# Mutations in a Three-Helix Minibinder Against an Exiguobacterium HPr Domain-Containing Protein

## The target surface and the starting design

The binder covers a mostly helical face of the HPr domain-containing protein from Exiguobacterium. Two target helices supply a nonpolar strip of leucine, valine, alanine and proline side chains. Around it lie polar and charged groups: a histidine and an arginine on one helix, glutamates on the other. Loops at the edges add exposed backbone that a binder side chain can hydrogen-bond. Both the structures and the binding effects described here were computed; nothing was measured in the laboratory.

Target sequence: MEKTYHVTVERGFATLLTRCAHFALAHNVVIRLDSFRLEPTPEALVEALALPIGTHTELRLTVNDDSTVDEFERFLSTYQL

Starting minibinder sequence: SQAELIDIIEEAFPELENAAMEIWEEFKDKGAGALKEIKAKAKKRAKEIHKKYEKYLGGDSERNQEIFYNHILDIIKHQ

Co-folded model of the target and the binder:
Amino acid sequence: MEKTYHVTVERGFATLLTRCAHFALAHNVVIRLDSFRLEPTPEALVEALALPIGTHTELRLTVNDDSTVDEFERFLSTYQL
Amino acid sequence: SQAELIDIIEEAFPELENAAMEIWEEFKDKGAGALKEIKAKAKKRAKEIHKKYEKYLGGDSERNQEIFYNHILDIIKHQ
């Protein structure tokens, strides 16, 4: 299944994406920022800092397990989207 | 490993935020006349933080420094 989360870039967004990359590696799932697969690389995470504060964007989680979705959503709630 | 590199780079992000807040606190009461000095300090801090993490970052060094600099300024502007 695929879940879409609307997020606004604010302070800590790069940290959010770093945690998303860890989550994707730990759970063997795919996370996309807009249409791009969020690559778990330093280069991709640094490029995310180029997004201006206030930018509206989307995270898309592709997963088949409800407990993984619940864990991801709890993680996102601490970011205060 | 990839996960270890990501953890190291994650440490850089709070340092950029801290640098922005230190500059903002120094100049928040000084008005628009301080903009040149704010930019000079942001550029200096971006270079310092970039140098600390540069061996882990990959990509283009000049672009990475510019991204750090603009991110510091962006945080300051949104205070």

The starting minibinder used its helices 1 and 3. On helix 1, I6 sat against target T18, H22, P40 and L45, I9 against P42, and F13 against A14, L45 and L49. Polar partners flanked them: Q2 with the backbone of P40, D7 with H22, E10 with R19, and E17 with the backbone of G12. On helix 3, I67 and F68 covered the strip around V46 and L49, R63 paired with E47, and D74 hydrogen-bonded to the backbone of I53. Each trial below was compared with the running best at that point.

## Trial 1: Q2E/E10Y/E17T/F68T

Mutations Q2E, E10Y and E17T on helix 1 and F68T on helix 3 were together predicted to destabilize the complex strongly, and the starting design remained the running best. The original residues had given a hydrogen bond to the P40 backbone (Q2), a salt bridge to R19 (E10), a hydrogen bond to the G12 backbone (E17) and nonpolar contact with V46 and L49 (F68). The model could not place the new side chains reliably, so their contacts cannot be read. Losing the charge opposite R19 may have contributed, but no single mutation can be blamed.

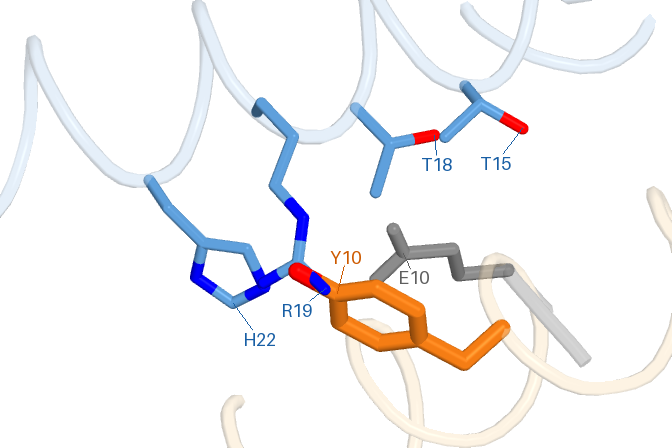
E10Y, laid onto the earlier design's pose, with target residues T15, T18, R19 and H22; the old side chain is gray, the new one orange and the target blue. Each close-up shows one of several predicted models, with close polar atoms joined by dashes; the text follows the consensus of the predictions, so the two can differ.

## Trial 2: E17D

The single mutation E17D, near the end of helix 1 that faces the R11–G12 loop, was predicted to stabilize the complex and became the running best. E17 had hydrogen-bonded to the backbone of G12; the shorter D17 only grazed R11 and G12. The local change therefore does not explain the gain. Elsewhere, Q2 reached L25, I6 reached T41 and I9 reached L45, and this added nonpolar contact may be the reason.

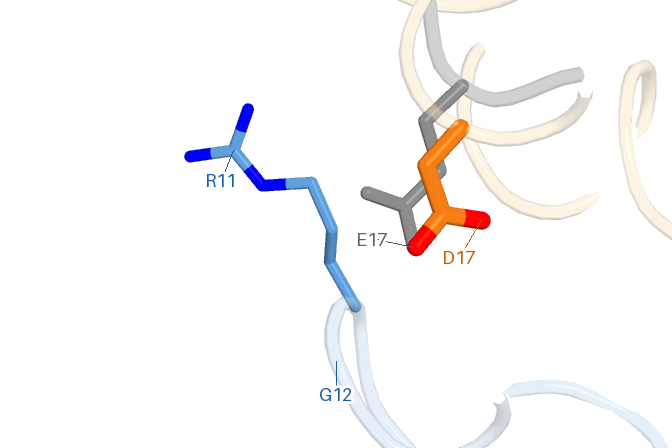
E17D beside target residues R11 and G12.

## Trial 3: E10F/D74E

Mutations E10F on helix 1 and D74E on helix 3 were, as a pair, strongly disfavored by the calculation, so the E17D design stayed the running best. E10 had touched T18 and hydrogen-bonded to H22. F10 kept T18 and added L45 but could not replace the hydrogen bond, and I6 lost T41 and L45. E74 preserved D74's contact with I53 and its hydrogen bond to that residue's backbone. A plausible reason is the loss of a charged, polar group beside H22 and R19, although the pair was not separated.

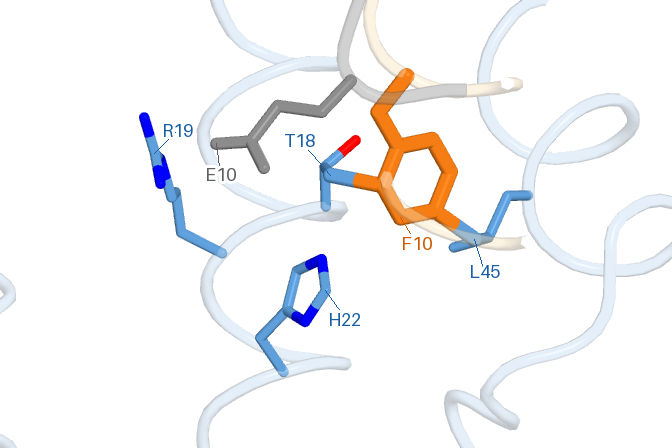
E10F with target residues T18, R19, H22 and L45.

## Trial 4: I9V/P14N

Mutations I9V and P14N, both on helix 1, were together expected to enhance affinity, and both were carried forward in a new running best. I9 had touched T18, P42 and L45; the smaller V9 gave up T18 but held the other two. Position 14 made only slight contact with T15 before and after. Meanwhile E10 exchanged its hydrogen bond to H22 for a salt bridge with R19, and I6 gained L25. Valine may suit this spot because it stays nonpolar while taking less room, but the share owed to each mutation is unknown.

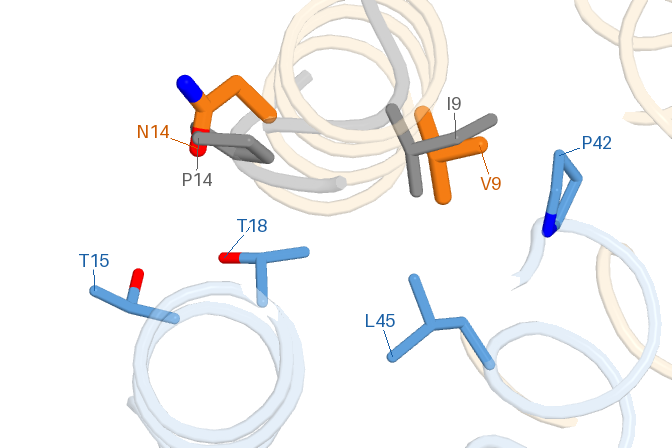
I9V and P14N with target residues T15, T18, P42 and L45.

## Trial 5: Q2I/A3I/L16F/R63L

With Q2I, A3I and L16F on helix 1 and R63L on helix 3, the modelled interaction became much weaker, and the running best was unchanged. I2 kept contact with L25 but lost the hydrogen bond to the P40 backbone. Residue 3 remained marginal near H22 and L25, and F16 lost the slight touch L16 had made on L49. L63 made no lasting contact, whereas R63 had formed a salt bridge with E47. Uncharged leucine cannot pair with that glutamate, which is one likely cost among four mutations.

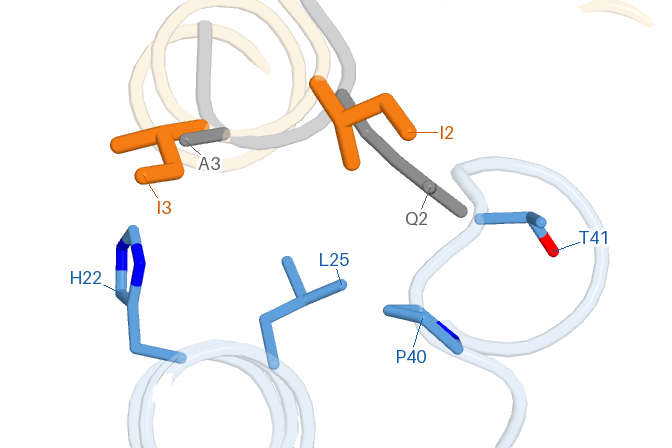
Q2I and A3I with target residues H22, L25, P40 and T41.

## Trial 6: D7Y/V9F/E10Y/L57F

Mutations D7Y, V9F and E10Y on helix 1 and L57F on helix 2 were together predicted to destabilize the complex strongly; none was kept. Y7 lost the hydrogen bond to H22 that D7 had made. F9 held P42 and L45 and added T41, while Y10 traded T18 and the R19 salt bridge for T15. F57 touched V46, but the backbone-to-backbone hydrogen bond between L57 and E43 disappeared. Replacing two acidic residues near H22 and R19 with uncharged rings probably hurt, though the four effects cannot be separated.

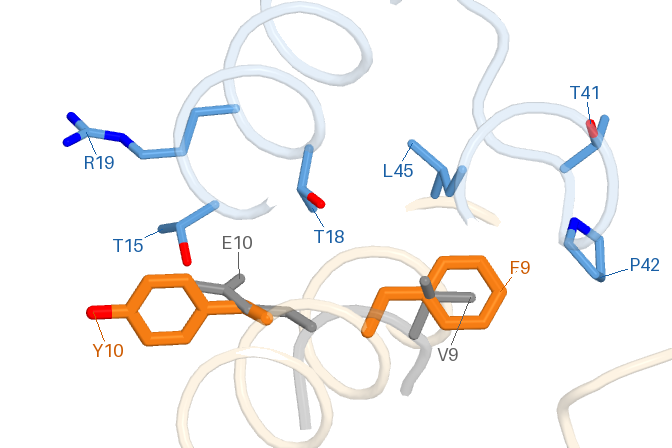
V9F and E10Y with target residues T15, T18, R19, T41, P42 and L45.

## Trial 7: I75T

The single mutation I75T, on helix 3, was predicted to leave affinity essentially unchanged, and the running best was retained. I75 had rested on R11; the smaller, more polar T75 only brushed I53. The contact given up seems to have mattered little, perhaps because a single nonpolar side chain against a charged arginine contributes little here.

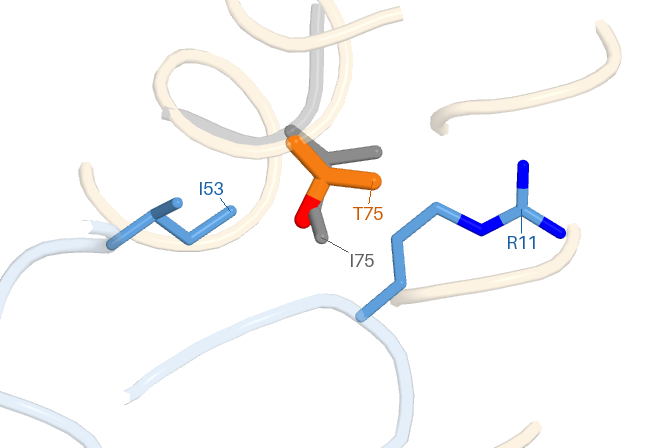
I75T with target residues R11 and I53.

## Trial 8: I67M

The single mutation I67M, in the middle of helix 3's contact surface, was expected to reduce affinity and was not kept. M67 touched the same four target residues as I67: V46, E47, L49 and A50. The difference lay in its surroundings, where R63 lost its contact with E47, N64 lost V46, and the L57–E43 backbone hydrogen bond vanished. D17 gained contacts at R11 and G12, and F68 gained L49. The contacts at position 67 do not explain the result; the losses nearby may.

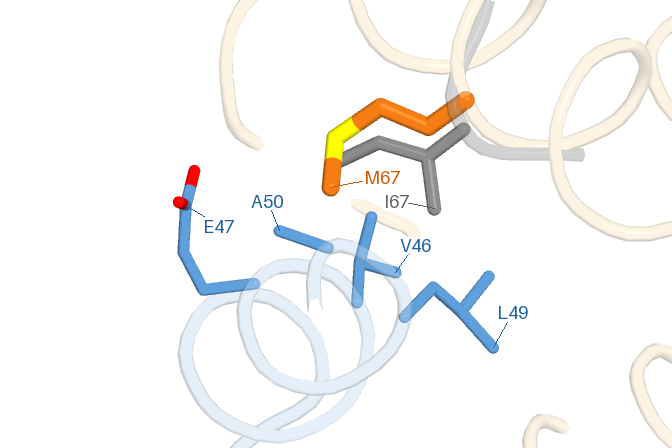
I67M with target residues V46, E47, L49 and A50.

## Trial 9: D7E/F13H/L16F/D17I

Mutations D7E, F13H, L16F and D17I, all on helix 1, were together strongly disfavored by the calculation, and the running best stood. F13 had filled the area around A14, T18, L45, V46 and L49. H13 instead contacted R11 and G12, with a hydrogen bond to the G12 backbone. E7 lost H22, F16 settled on L49, and I17 met R11. The whole binder also shifted, which blurs the comparison, but a smaller, more polar ring at 13 probably serves this nonpolar site less well.

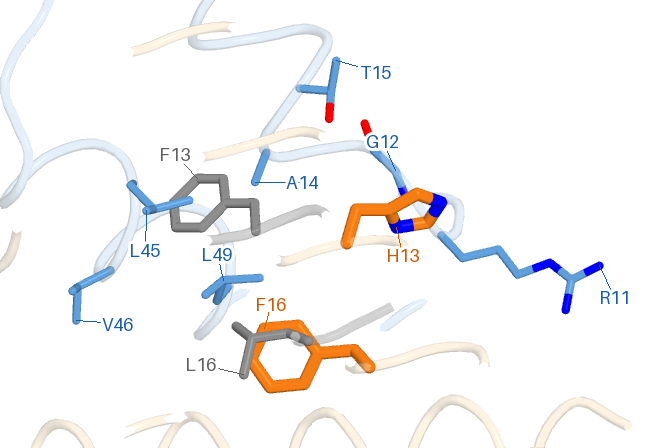
F13H and L16F with target residues R11, G12, A14, T15, L45, V46 and L49.

## Trial 10: I6Y

The single mutation I6Y, on helix 1, was predicted to destabilize the complex strongly, so I6 was retained. I6 had touched T18, A21, H22, L25, P40 and L45. Y6 kept A21, H22, P40 and L45 but lost T18 and L25. Tyrosine is larger and carries a polar hydroxyl, so it probably fits poorly where a compact, nonpolar isoleucine had been surrounded.

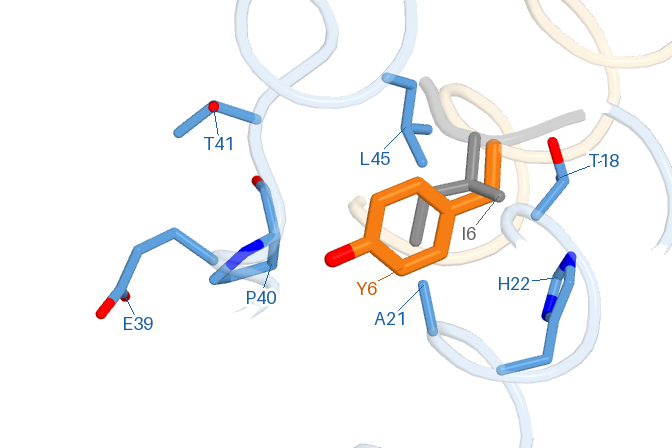
I6Y with target residues T18, A21, H22, E39, P40, T41 and L45.

## Trial 11: L57Y/D74E

Mutations L57Y on helix 2 and D74E on helix 3 were jointly expected to reduce affinity, and the running best did not change. Y57 gained contact with P42 and V46, but the backbone hydrogen bond from L57 to E43 was lost, as was R63's contact with E47. E74 reproduced D74's contacts with P52 and I53 and its hydrogen bond to the I53 backbone. The contacts at 74 offer no explanation; the losses around E47 and E43 may be part of it.

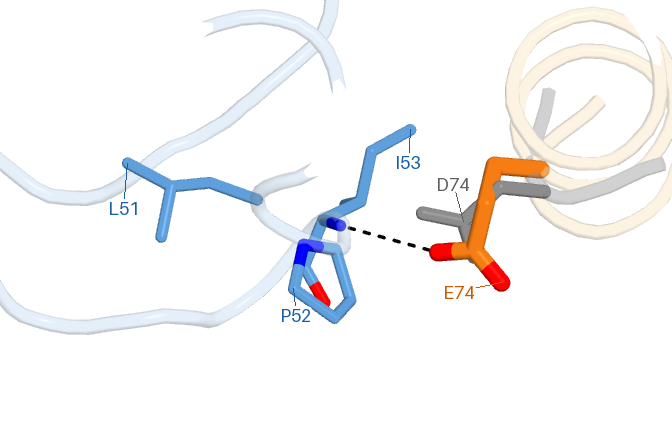
D74E with target residues L51, P52 and I53.

## Trial 12: V9L/F13E/L16A/H71Y

With V9L, F13E and L16A on helix 1 and H71Y on helix 3, the modelled interaction weakened greatly, and nothing was carried forward. E13 formed hydrogen bonds to T15 and to the backbones of A14 and T15, yet lost F13's contacts with T18, L45 and V46. L9 exchanged P42 for V46, A16 touched nothing, and Y71 kept L49. A charged side chain in F13's largely nonpolar site is the likeliest problem, despite its new hydrogen bonds, but the mutations were not tested apart.

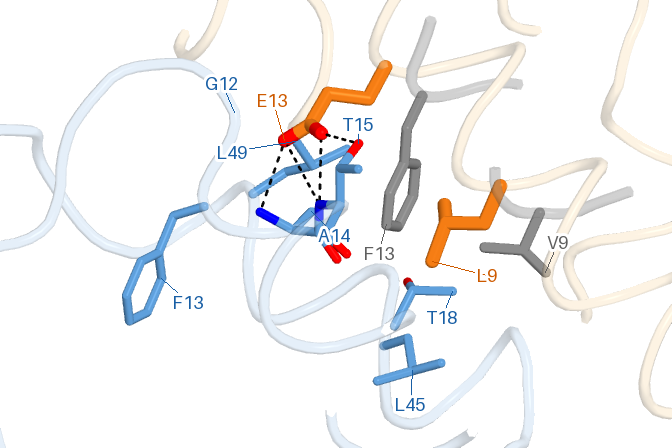
F13E and V9L with target residues G12, F13, A14, T15, T18, L45 and L49.

## Trial 13: Q2G/L5W

Mutations Q2G and L5W, near the start of helix 1, were together predicted to destabilize the complex, and the running best held. G2 has no side chain to replace Q2's contact with L25 or its hydrogen bond to the P40 backbone. W5 spread over P40, T41, P42 and L45, where L5 had touched only P42. At the same time I6 lost L25, P40 and L45. The bulky tryptophan may have taken over part of I6's place.

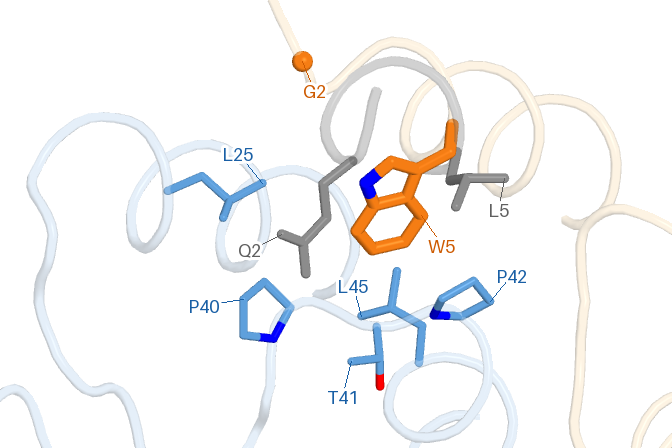
L5W and Q2G with target residues L25, P40, T41, P42 and L45.

## Trial 14: D7N

The single mutation D7N, on helix 1, was predicted to make no real difference to affinity, and D7 stayed in the running best. Both residues hydrogen-bonded to H22. Asparagine is close to aspartate in size and is also polar, so the negative charge itself appears to matter little here.

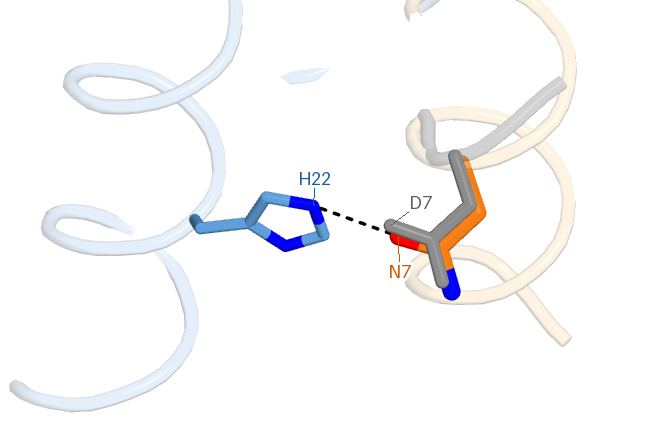
D7N with target residue H22.

## Trial 15: I67K/H71R

Mutations I67K and H71R, both on helix 3, were as a pair disfavored by the calculation and were dropped. K67 kept only A50 of the four residues I67 had touched, losing V46, E47 and L49. R71 held L49 and added a hydrogen bond to the R11 backbone. R63 and N64 also lost their contacts with E47 and V46. Placing a charged lysine against a largely nonpolar patch is a probable cost that R71's new bond did not offset.

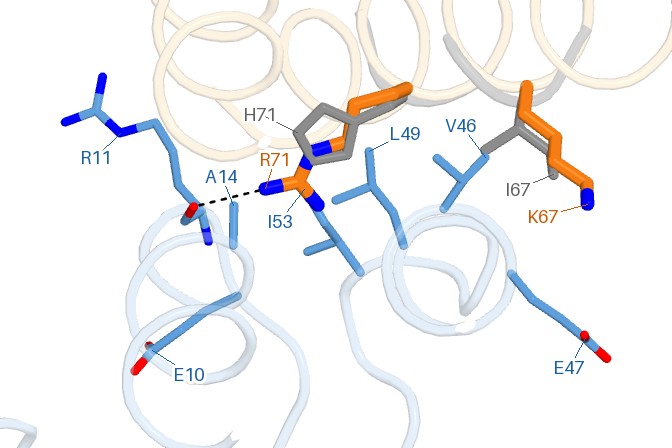
I67K and H71R with target residues E10, R11, A14, V46, E47, L49 and I53.

## Trial 16: L5M/K39E/K47Q/D74S

Mutations L5M on helix 1, K39E and K47Q on helix 2, and D74S on helix 3 were together predicted to stabilize the complex, and all four entered a new running best. M5 kept L5's contact with P42. Positions 39 and 47 touched no target residue before or after. S74 lost P52 but kept I53 and the hydrogen bond to its backbone, which H78 now also hydrogen-bonded. Serine is small and polar enough to preserve that bond, but the contacts do not show which mutation brought the gain.

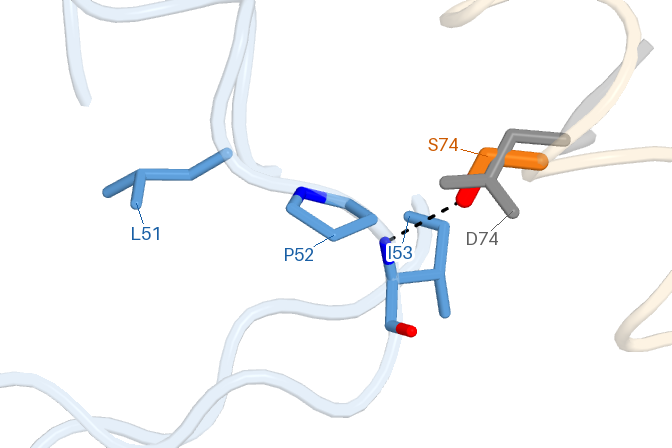
D74S with target residues L51, P52 and I53.

## Trial 17: L16I/Y56F/I67R/I75L

Mutations L16I on helix 1, Y56F on helix 2, and I67R and I75L on helix 3 were together expected to reduce affinity, leaving the running best in place. R67 kept V46 and A50 and gained E47 but lost L49. L75 added R11 to I53, F56 still only skimmed P42, and I16 lost its slight touch on L49. The L57–E43 backbone hydrogen bond was also lost. A charged arginine in a mainly nonpolar patch is a likely contributor, though not an isolated one.

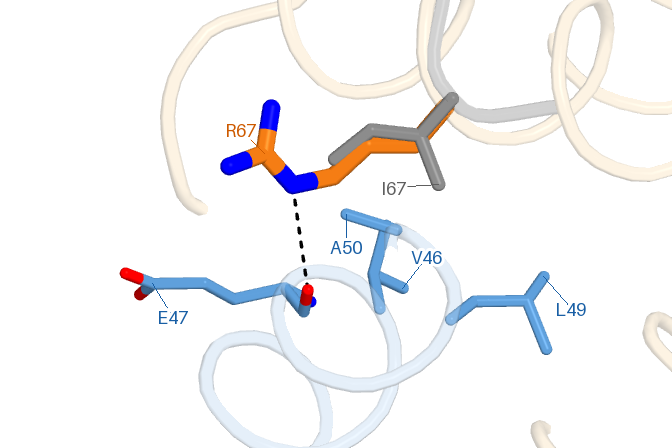
I67R with target residues V46, E47, L49 and A50.

## The final design

The overall best was the design from trial 16, which carries L5M/I9V/P14N/E17D/K39E/K47Q/D74S relative to the start. It was predicted to bind far more strongly than the starting minibinder.

Final minibinder sequence: SQAEMIDIVEEAFNELDNAAMEIWEEFKDKGAGALKEIEAKAKKRAQEIHKKYEKYLGGDSERNQEIFYNHILSIIKHQ

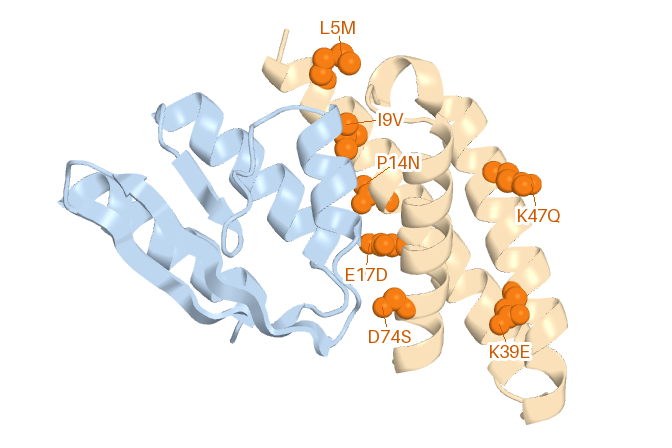
The whole final complex, with the target pale blue, the binder pale orange, and the side chains that differ from the start shown as orange spheres.

## What this target wants from a binder

The predictions favor a nonpolar core on binder helix 1, flanked by polar side chains. Position 6 calls for a compact, nonpolar residue against T18, A21, H22, P40 and L45; isoleucine served, and tyrosine alone was costly. Phenylalanine at 13 covers A14, T18, L45, V46 and L49, and the groups that put histidine or glutamate there fared badly. Valine at 9 suits P42 and L45, although its benefit was never separated from P14N.

Beside this core, position 10 appears to need an acidic residue for R19, since every group with an aromatic there lost heavily. Position 7 needs a short polar side chain for H22, and aspartate and asparagine were equivalent. At 17, aspartate was preferred to glutamate, for reasons its own contacts do not reveal.

On helix 3, isoleucine at 67 is the best choice tried against V46, L49 and A50: methionine alone was worse, and lysine and arginine did poorly in combinations. Arginine at 63 can pair with E47. A small polar residue at 74 can hydrogen-bond to the I53 backbone; serine was part of a favorable group, while glutamate kept the bond but appeared only in unfavorable ones. Position 75 is more forgiving, as threonine cost nothing noticeable.

The main things to avoid are a bulky aromatic at 6, loss of the acid at 10, and charge at 13 or 67. More contacts did not guarantee a better prediction: tryptophan at 5 and glutamate at 13 both gained partners within groups that did worse.